The target is SsrA-binding protein from Caldisericota.

Target sequence: MEEKVISVNKKVLRDFEILDKLEVGIELKGFEVKSIREGKVSLDGAYVKESNGEFYIYKMFVQIPPSIHTNISEKRKRKLLMHKNEIIRWSTRVKERGLTILPIDVHTANNRIKLTIALVRKKVLHGNKKKLEEKIAKREMRKY

Starting antibody Fv, numbered sequentially along each chain: VH: QVQLQESGPGLVKPSQTLSLTCSFSGFSLATSRFAVGWIRQPSGKGLEWLAYISYDGSTGYNPSLKSRLTISKDTSKNQVSLKITSVTAADTAVYFCARRVSPILDYWGQGTLVTVSS VL: DIQMTQSTSSLSASVGDRVTITCRASQRIDYALAWYQQKPGKAVKLLIYYAEVLESGVPSRFSGSGSGTDYTLTISSLQQEDFATYFCQQMLRLPPTFGQGTKLEIK

Modelled complex:
Amino acid sequence: MEEKVISVNKKVLRDFEILDKLEVGIELKGFEVKSIREGKVSLDGAYVKESNGEFYIYKMFVQIPPSIHTNISEKRKRKLLMHKNEIIRWSTRVKERGLTILPIDVHTANNRIKLTIALVRKKVLHGNKKKLEEKIAKREMRKY
Amino acid sequence: QVQLQESGPGLVKPSQTLSLTCSFSGFSLATSRFAVGWIRQPSGKGLEWLAYISYDGSTGYNPSLKSRLTISKDTSKNQVSLKITSVTAADTAVYFCARRVSPILDYWGQGTLVTVSS
Amino acid sequence: DIQMTQSTSSLSASVGDRVTITCRASQRIDYALAWYQQKPGKAVKLLIYYAEVLESGVPSRFSGSGSGTDYTLTISSLQQEDFATYFCQQMLRLPPTFGQGTKLEIK
């Protein structure tokens, strides 16, 4: 029974409307798998784009252990493992609607590292709601 | 558009095998990376996860019940089945199936009541 | 296993009230929490996942918050159709475990 959430992209969950979700695989090097299982991973600033018929995740941070001697970037692009029909469907939807694809979590499923990617649109916040939240935060900072 | 529906025998005698089927529409395990899981709820009690099966055929079982549970799928029919062997009165419950986009259970069926009684 | 506790089993409120339902995990689950609505004879409905993300089609009067071990579901202005049982689920790891539910009754 090997399923665990490793990392959540809370900023995306807060700031974007989620229109669709998909679990995908990710092509990793062996030391990257170990680092991810240890929670040494960040989705902050990461995004997903199609390139030459495949989807890639960009700017996903995976720590390189100090014991590993390599020139590989901690934020290297990584190929997503998706069915061809998924690639066609998602690349069509994101282009036509001006939407974007962002990762929302990294988890394990059946002892493998997976991502949940989402088709998202930036939330349009009510001006009053945003200003109210700022006022509440300032009020909390000024406590008697 | 996504729908799941449970079907089962309604009444099962003790020591027999309980067989349940989840029929679903609006998605396919052949073309989508979903899983389907089973959850049960005894009368007036909480929910208990039983098992799941993923699009790739991998399975997970509740460890306390694992020896009695078998989950399987028929991808071409959009069906997932659960068998529970050697049932007792403790297996009387409403049985739900649900779709999983790991780790999220986003769509559930209405449930089917199964009563274990002599 | 991660145990989920909803300390209130039943709660009465009137239409228009603000209602808060709480859920506590036996260990940190760090936003890996879902909220569900259950009505007799109907499919269970996902309301919120990752503690605060509203599922598509769920009314905006529902919201979730919390961190670590302590989480809340809030209904900002209770409607007639909101009387149901509400339960939380940790979605951090298998086995998924559920709170015992809070039944919301409308006065």

All structures and binding outcomes here are computed predictions, not laboratory measurements.

Q: Heavy Arg33, in CDR-H1, forms a salt bridge with target Glu86, rests against His83 and hydrogen-bonds to the Leu81 backbone, with target Lys114 nearby. Any binding penalty from heavy R33S?

A: None; it's a predicted bonus, and this variant becomes the reference, the best design so far. Ser33 hydrogen-bonds to target Glu86 through both side chain and backbone. Heavy Thr31, Tyr52 and Tyr55 also gain contacts with target Asn85, Asn110 and His83, respectively. Removing a bulky positive charge near Lys114 probably lets these loops settle closer.

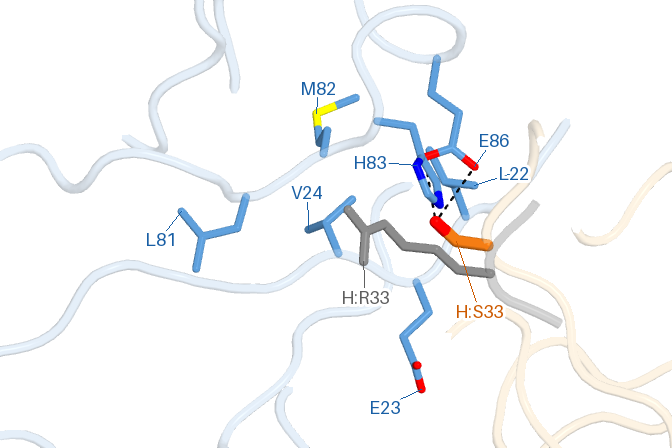
Heavy R33S, with the old side chain gray, the new one orange and target residues, including Leu81, His83 and Glu86, blue. Here and below, any dashes link polar atoms that lie close in one sampled model; a bond that most other predictions lack is treated as absent in the text.

Q: Light Tyr49, a framework residue, lies against target Ile18 and Lys21. True or false: compared with the reference, light Y49E changes binding very little.

A: False; predicted binding deteriorates sharply, and Tyr49 stays. The antibody can no longer be placed on the target with confidence. Glutamate might look like a partner for Lys21, but it probably cannot replace the ring's broad contact with isoleucine and the lysine's hydrocarbon stem.

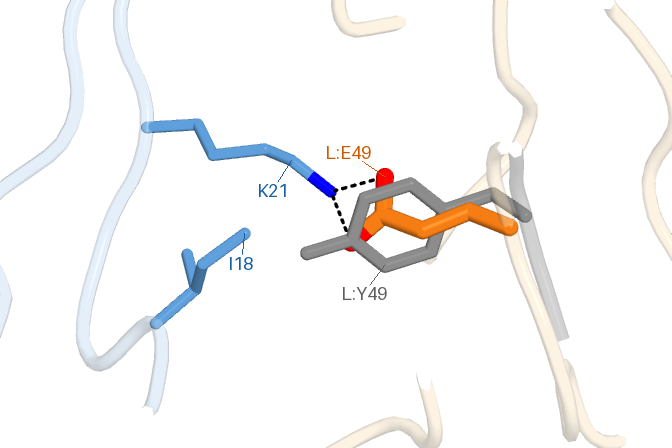
Light Y49E beside target Ile18 and Lys21.

Q: Light Glu52, in CDR-L2, has no consistent contact with the target. Does light E52I leave binding intact?

A: Yes, and it improves predicted binding, so it joins the reference. Ile52 nestles against target Leu13 and Arg14, while heavy Ser58 loses its hydrogen bond to target Asn110. The gain likely comes from covering nonpolar surface on the target helix.

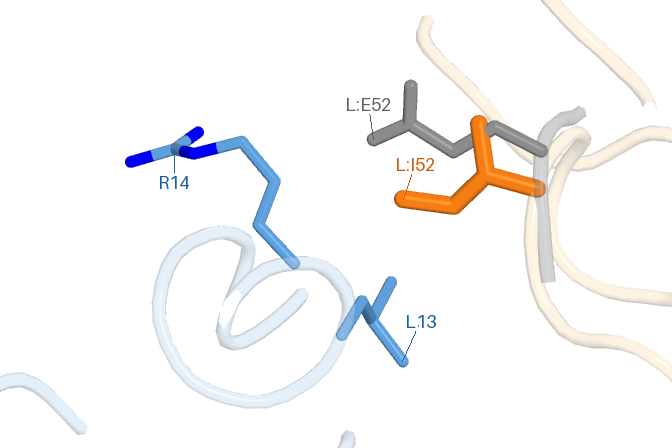
Light E52I beside target Leu13 and Arg14.

Q: Heavy Thr59, in CDR-H2, only grazes target Asn110. Does heavy T59P weaken or strengthen the association?

A: Neither, by prediction, and the reference stands. Proline is just as peripheral, which suggests little depends on this side chain.

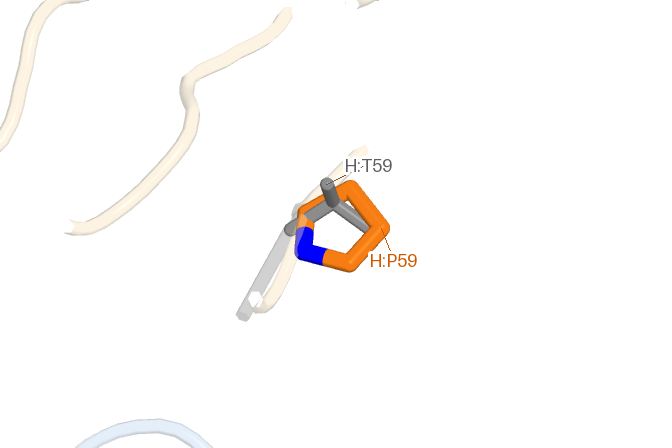
Heavy T59P, with no target residue close enough to draw.

Q: Heavy Ser58, in CDR-H2, sits against target Asn110. Any binding penalty from heavy S58T?

A: None is predicted, and no bonus either, so serine stays. Threonine meets the same asparagine, its extra methyl apparently adding little. Light Leu94 loses a contact with target Met1 at no evident cost.

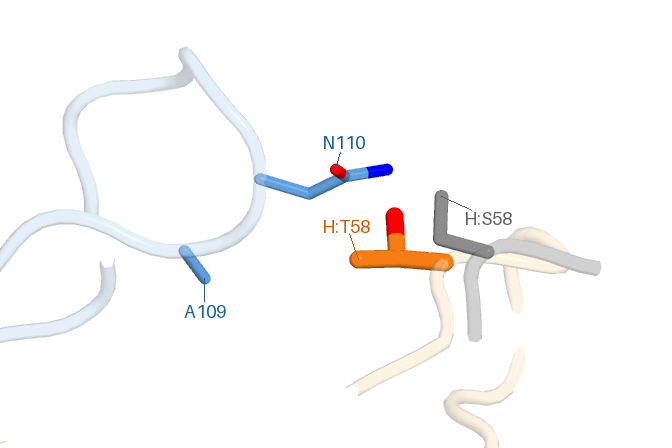
Heavy S58T near target Ala109 and Asn110.

Q: Heavy S58A removes the hydroxyl from that same serine beside target Asn110. True or false: binding changes very little.

A: True, as modelled, and the reference is unchanged. Alanine still touches Asn110, and light Leu94 again loses target Met1. The hydroxyl appears dispensable.

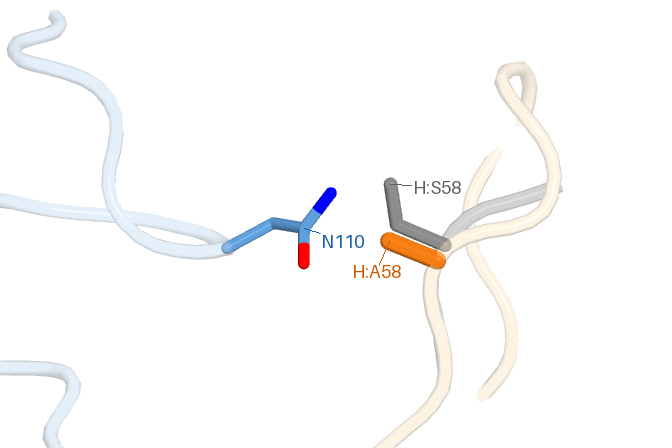
Heavy S58A next to target Asn110.

Q: Heavy Ser32, in CDR-H1, brushes target His83 and Glu86. Does heavy S32T leave binding intact?

A: Yes, computed binding is essentially untouched, and the substitution is not kept. Threonine makes the same faint contacts, so its added bulk probably buries little. The contact between light Leu94 and target Met1 drops out here too.

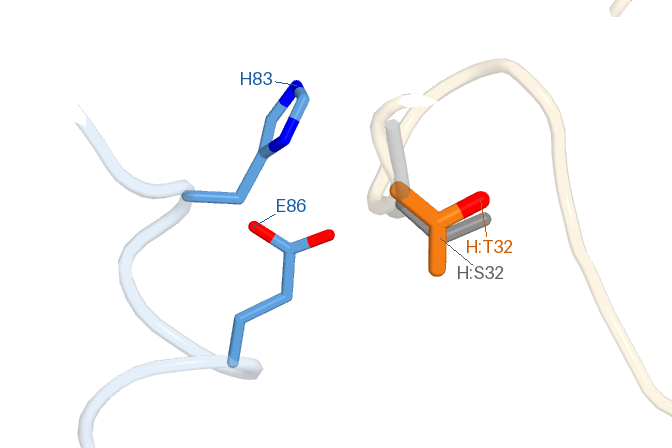
Heavy S32T near target His83 and Glu86.

Q: Light Arg93, in CDR-L3, lies alongside target Lys4. Does the light R93Q variant weaken or strengthen the association?

A: It is predicted to do neither, so arginine remains. Glutamine keeps the contact with Lys4. Removing a positive charge beside a lysine sounds helpful, but any repulsion here seems small.

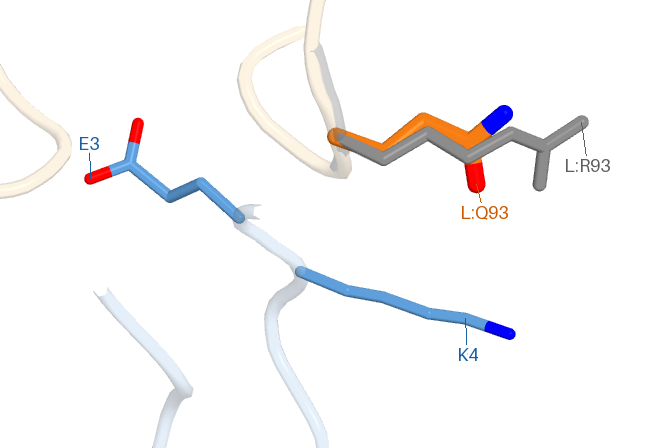
Light R93Q with target Glu3 and Lys4.

Q: Heavy Ser32 is still just within reach of target His83 and Glu86. Any binding penalty from heavy S32N?

A: No predicted penalty, and no bonus, so the reference holds. Asparagine does add a hydrogen bond to Glu86. That bond may only repay the cost of pulling both groups away from water.

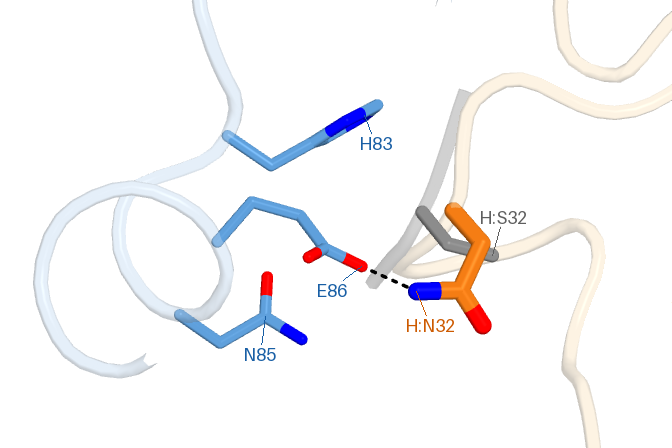
Heavy S32N with target His83, Asn85 and Glu86.

Q: Light Leu92, in CDR-L3, shares a backbone-to-backbone hydrogen bond with target Val5. True or false: light L92M makes little difference to binding.

A: True in the prediction, and leucine stays. Methionine preserves the bond, as one might expect when the side chain takes no part in it. Elsewhere, heavy Tyr55 loses a hydrogen bond to target Lys114.

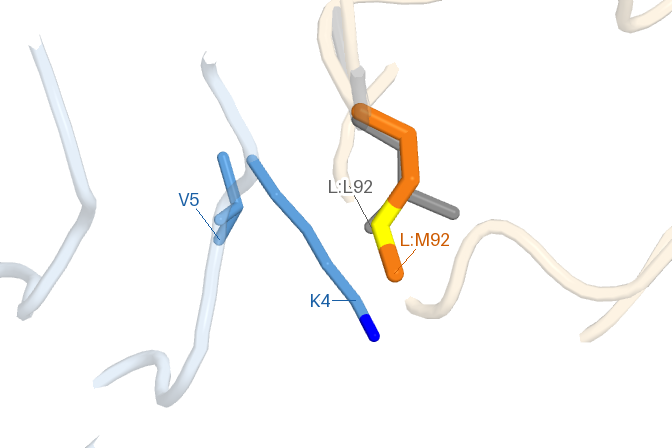
Light L92M beside target Lys4 and Val5.

Q: Heavy Tyr52, in CDR-H2, leans on target Glu3. Does heavy Y52H leave binding intact?

A: Yes, modelled binding is about the same, and the reference keeps tyrosine. Histidine scarcely reaches Glu3 and light Leu94 loses target Met1, but heavy Ser58 regains its hydrogen bond to target Asn110. These small shifts may cancel.

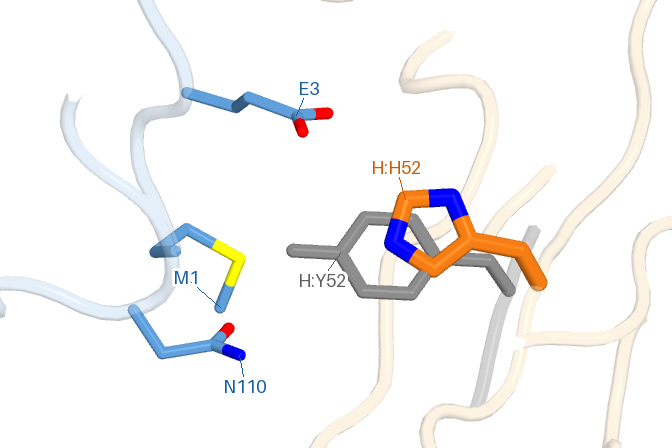
Heavy Y52H among target Met1, Glu3 and Asn110.

Q: Light Tyr49 holds its ring against target Lys21. Does light Y49K weaken or strengthen the association?

A: It greatly weakens the predicted association and is discarded. No reliable bound arrangement emerges. Since both charges fare badly here, the likelier common cause is loss of the aromatic ring's packing.

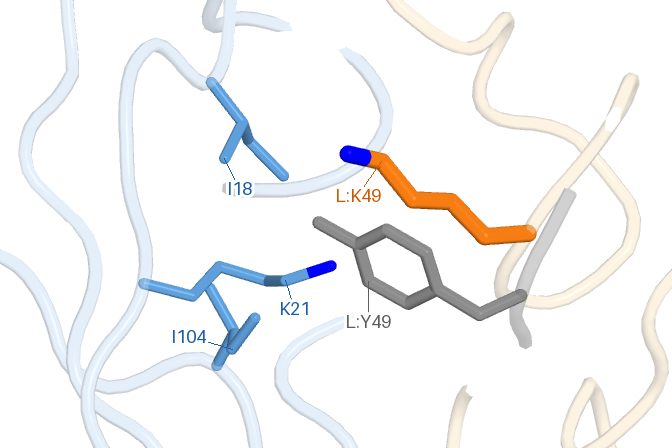
Light Y49K with target Ile18, Lys21 and Ile104.

Q: Heavy Ser102, in CDR-H3, hydrogen-bonds to target Glu3 and Glu23 and has a backbone hydrogen bond to target Thr116. Any binding penalty from heavy S102G?

A: None; the prediction shows a bonus, and glycine enters the reference. Gly102 gives up those bonds and only skims target Glu23, His107 and Thr116, while neighbouring heavy Pro103 now presses against His107. The contacts alone don't explain the gain, though glycine's small size and backbone freedom may let the loop seat better.

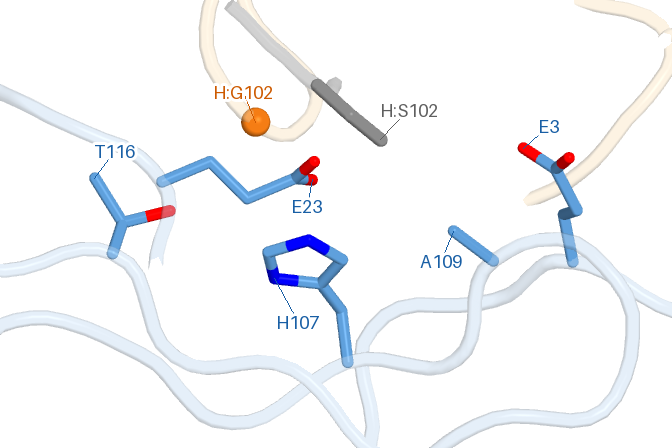
Heavy S102G among target Glu3, Glu23, His107 and Thr116.

Q: Light L92N puts a polar side chain on the residue whose backbone pairs with target Val5. True or false: binding stays close to that of the reference.

A: True, as computed, so the substitution is not carried forward. The backbone bond survives, again suggesting that the side chain is secondary. Light Tyr50 gains contact with target Ile104, while light Arg93 comes close to the like charge of target Lys4.

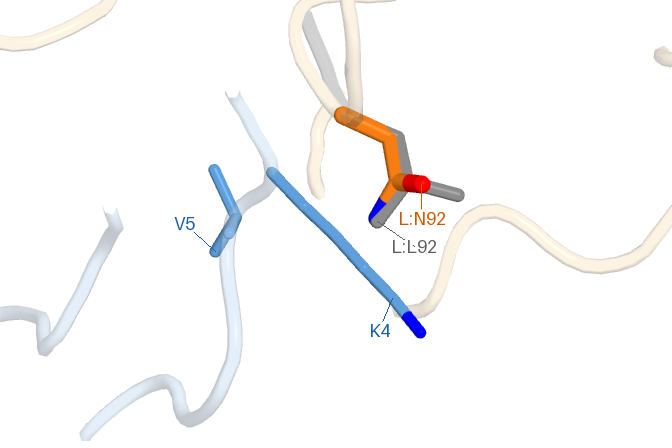
Light L92N beside target Lys4 and Val5.

Q: Light Arg93 rests its long side chain against target Lys4. Does light R93S leave binding intact?

A: Yes, predicted binding hardly moves, and arginine is retained. Even serine touches Lys4. Taken with the glutamine trial, this suggests that neither length nor positive charge is needed here.

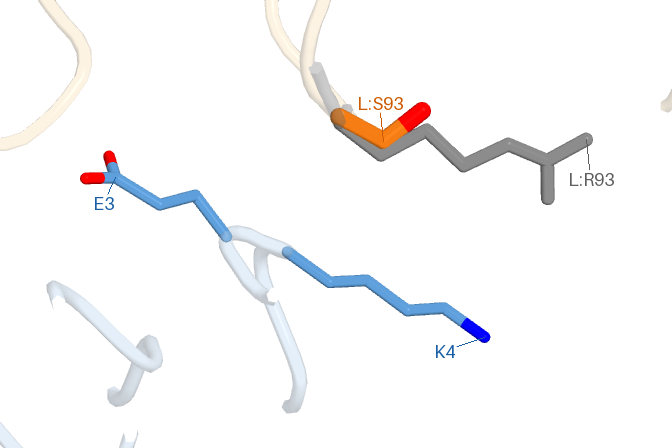
Light R93S with target Glu3 and Lys4.

Q: Heavy Ser58 contacts target Asn110 without a hydrogen bond. Does heavy S58D weaken or strengthen the association?

A: Neither, according to the prediction, and the reference stands. Aspartate keeps the contact and adds a hydrogen bond to Asn110. As with threonine and alanine, the position seems indifferent, perhaps because water serves Asn110 equally well.

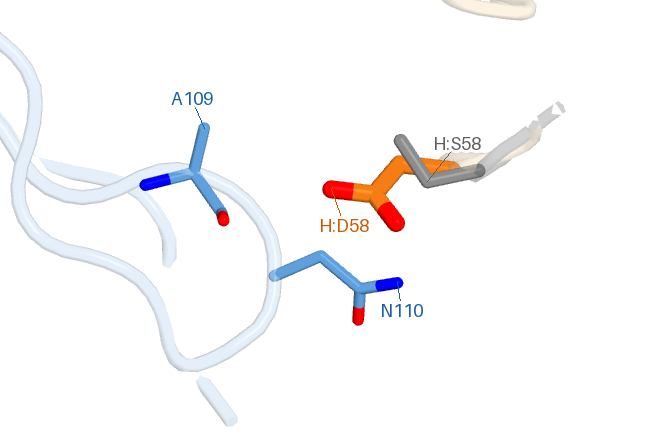
Heavy S58D near target Ala109 and Asn110.

The best design overall combines heavy R33S, light E52I and heavy S102G, and it is predicted to bind far better than the start.

Final sequence: VH: QVQLQESGPGLVKPSQTLSLTCSFSGFSLATSSFAVGWIRQPSGKGLEWLAYISYDGSTGYNPSLKSRLTISKDTSKNQVSLKITSVTAADTAVYFCARRVGPILDYWGQGTLVTVSS VL: DIQMTQSTSSLSASVGDRVTITCRASQRIDYALAWYQQKPGKAVKLLIYYAIVLESGVPSRFSGSGSGTDYTLTISSLQQEDFATYFCQQMLRLPPTFGQGTKLEIK

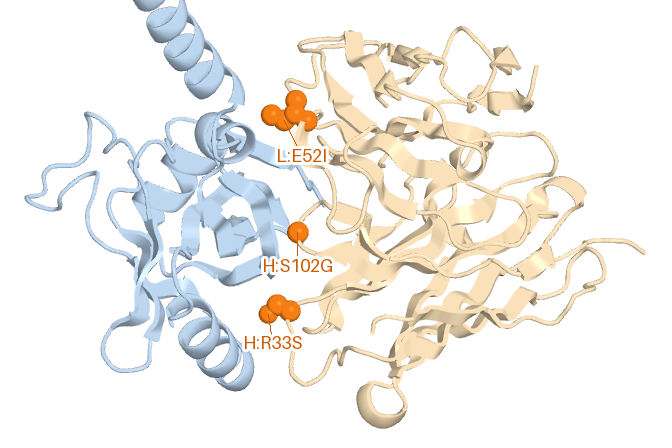
The final complex, with the target pale blue, the antibody pale orange and the side chains that differ from the start as orange spheres.

So what does this target want from a binder? On the light chain, the predictions favor aromatic and nonpolar cover. Tyr49 lies against target Ile18 and Lys21, and Ile52 against target Leu13 and Arg14. Light Tyr50 and Val53 extend that patch, and light Glu55 forms a salt bridge with target Lys21, though no trial varies these three. Light residues 92 and 94 hold target Val5 and Glu3 through backbone hydrogen bonds.

On the heavy chain, the predictions favor small residues at two sites: serine at 33, bonded to target Glu86, and glycine at 102, with the adjacent Pro103 against target His107. Heavy Arg100, also unvaried, supplies a salt bridge to target Glu3.

Heavy positions 32, 52, 58 and 59 and light positions 92 and 93 accept the substitutions tried without benefit, even when a hydrogen bond is added. The predictions argue against a bulky positive residue at heavy 33, against glutamate at light 52 and, most strongly, against trading the ring at light 49 for a charged side chain.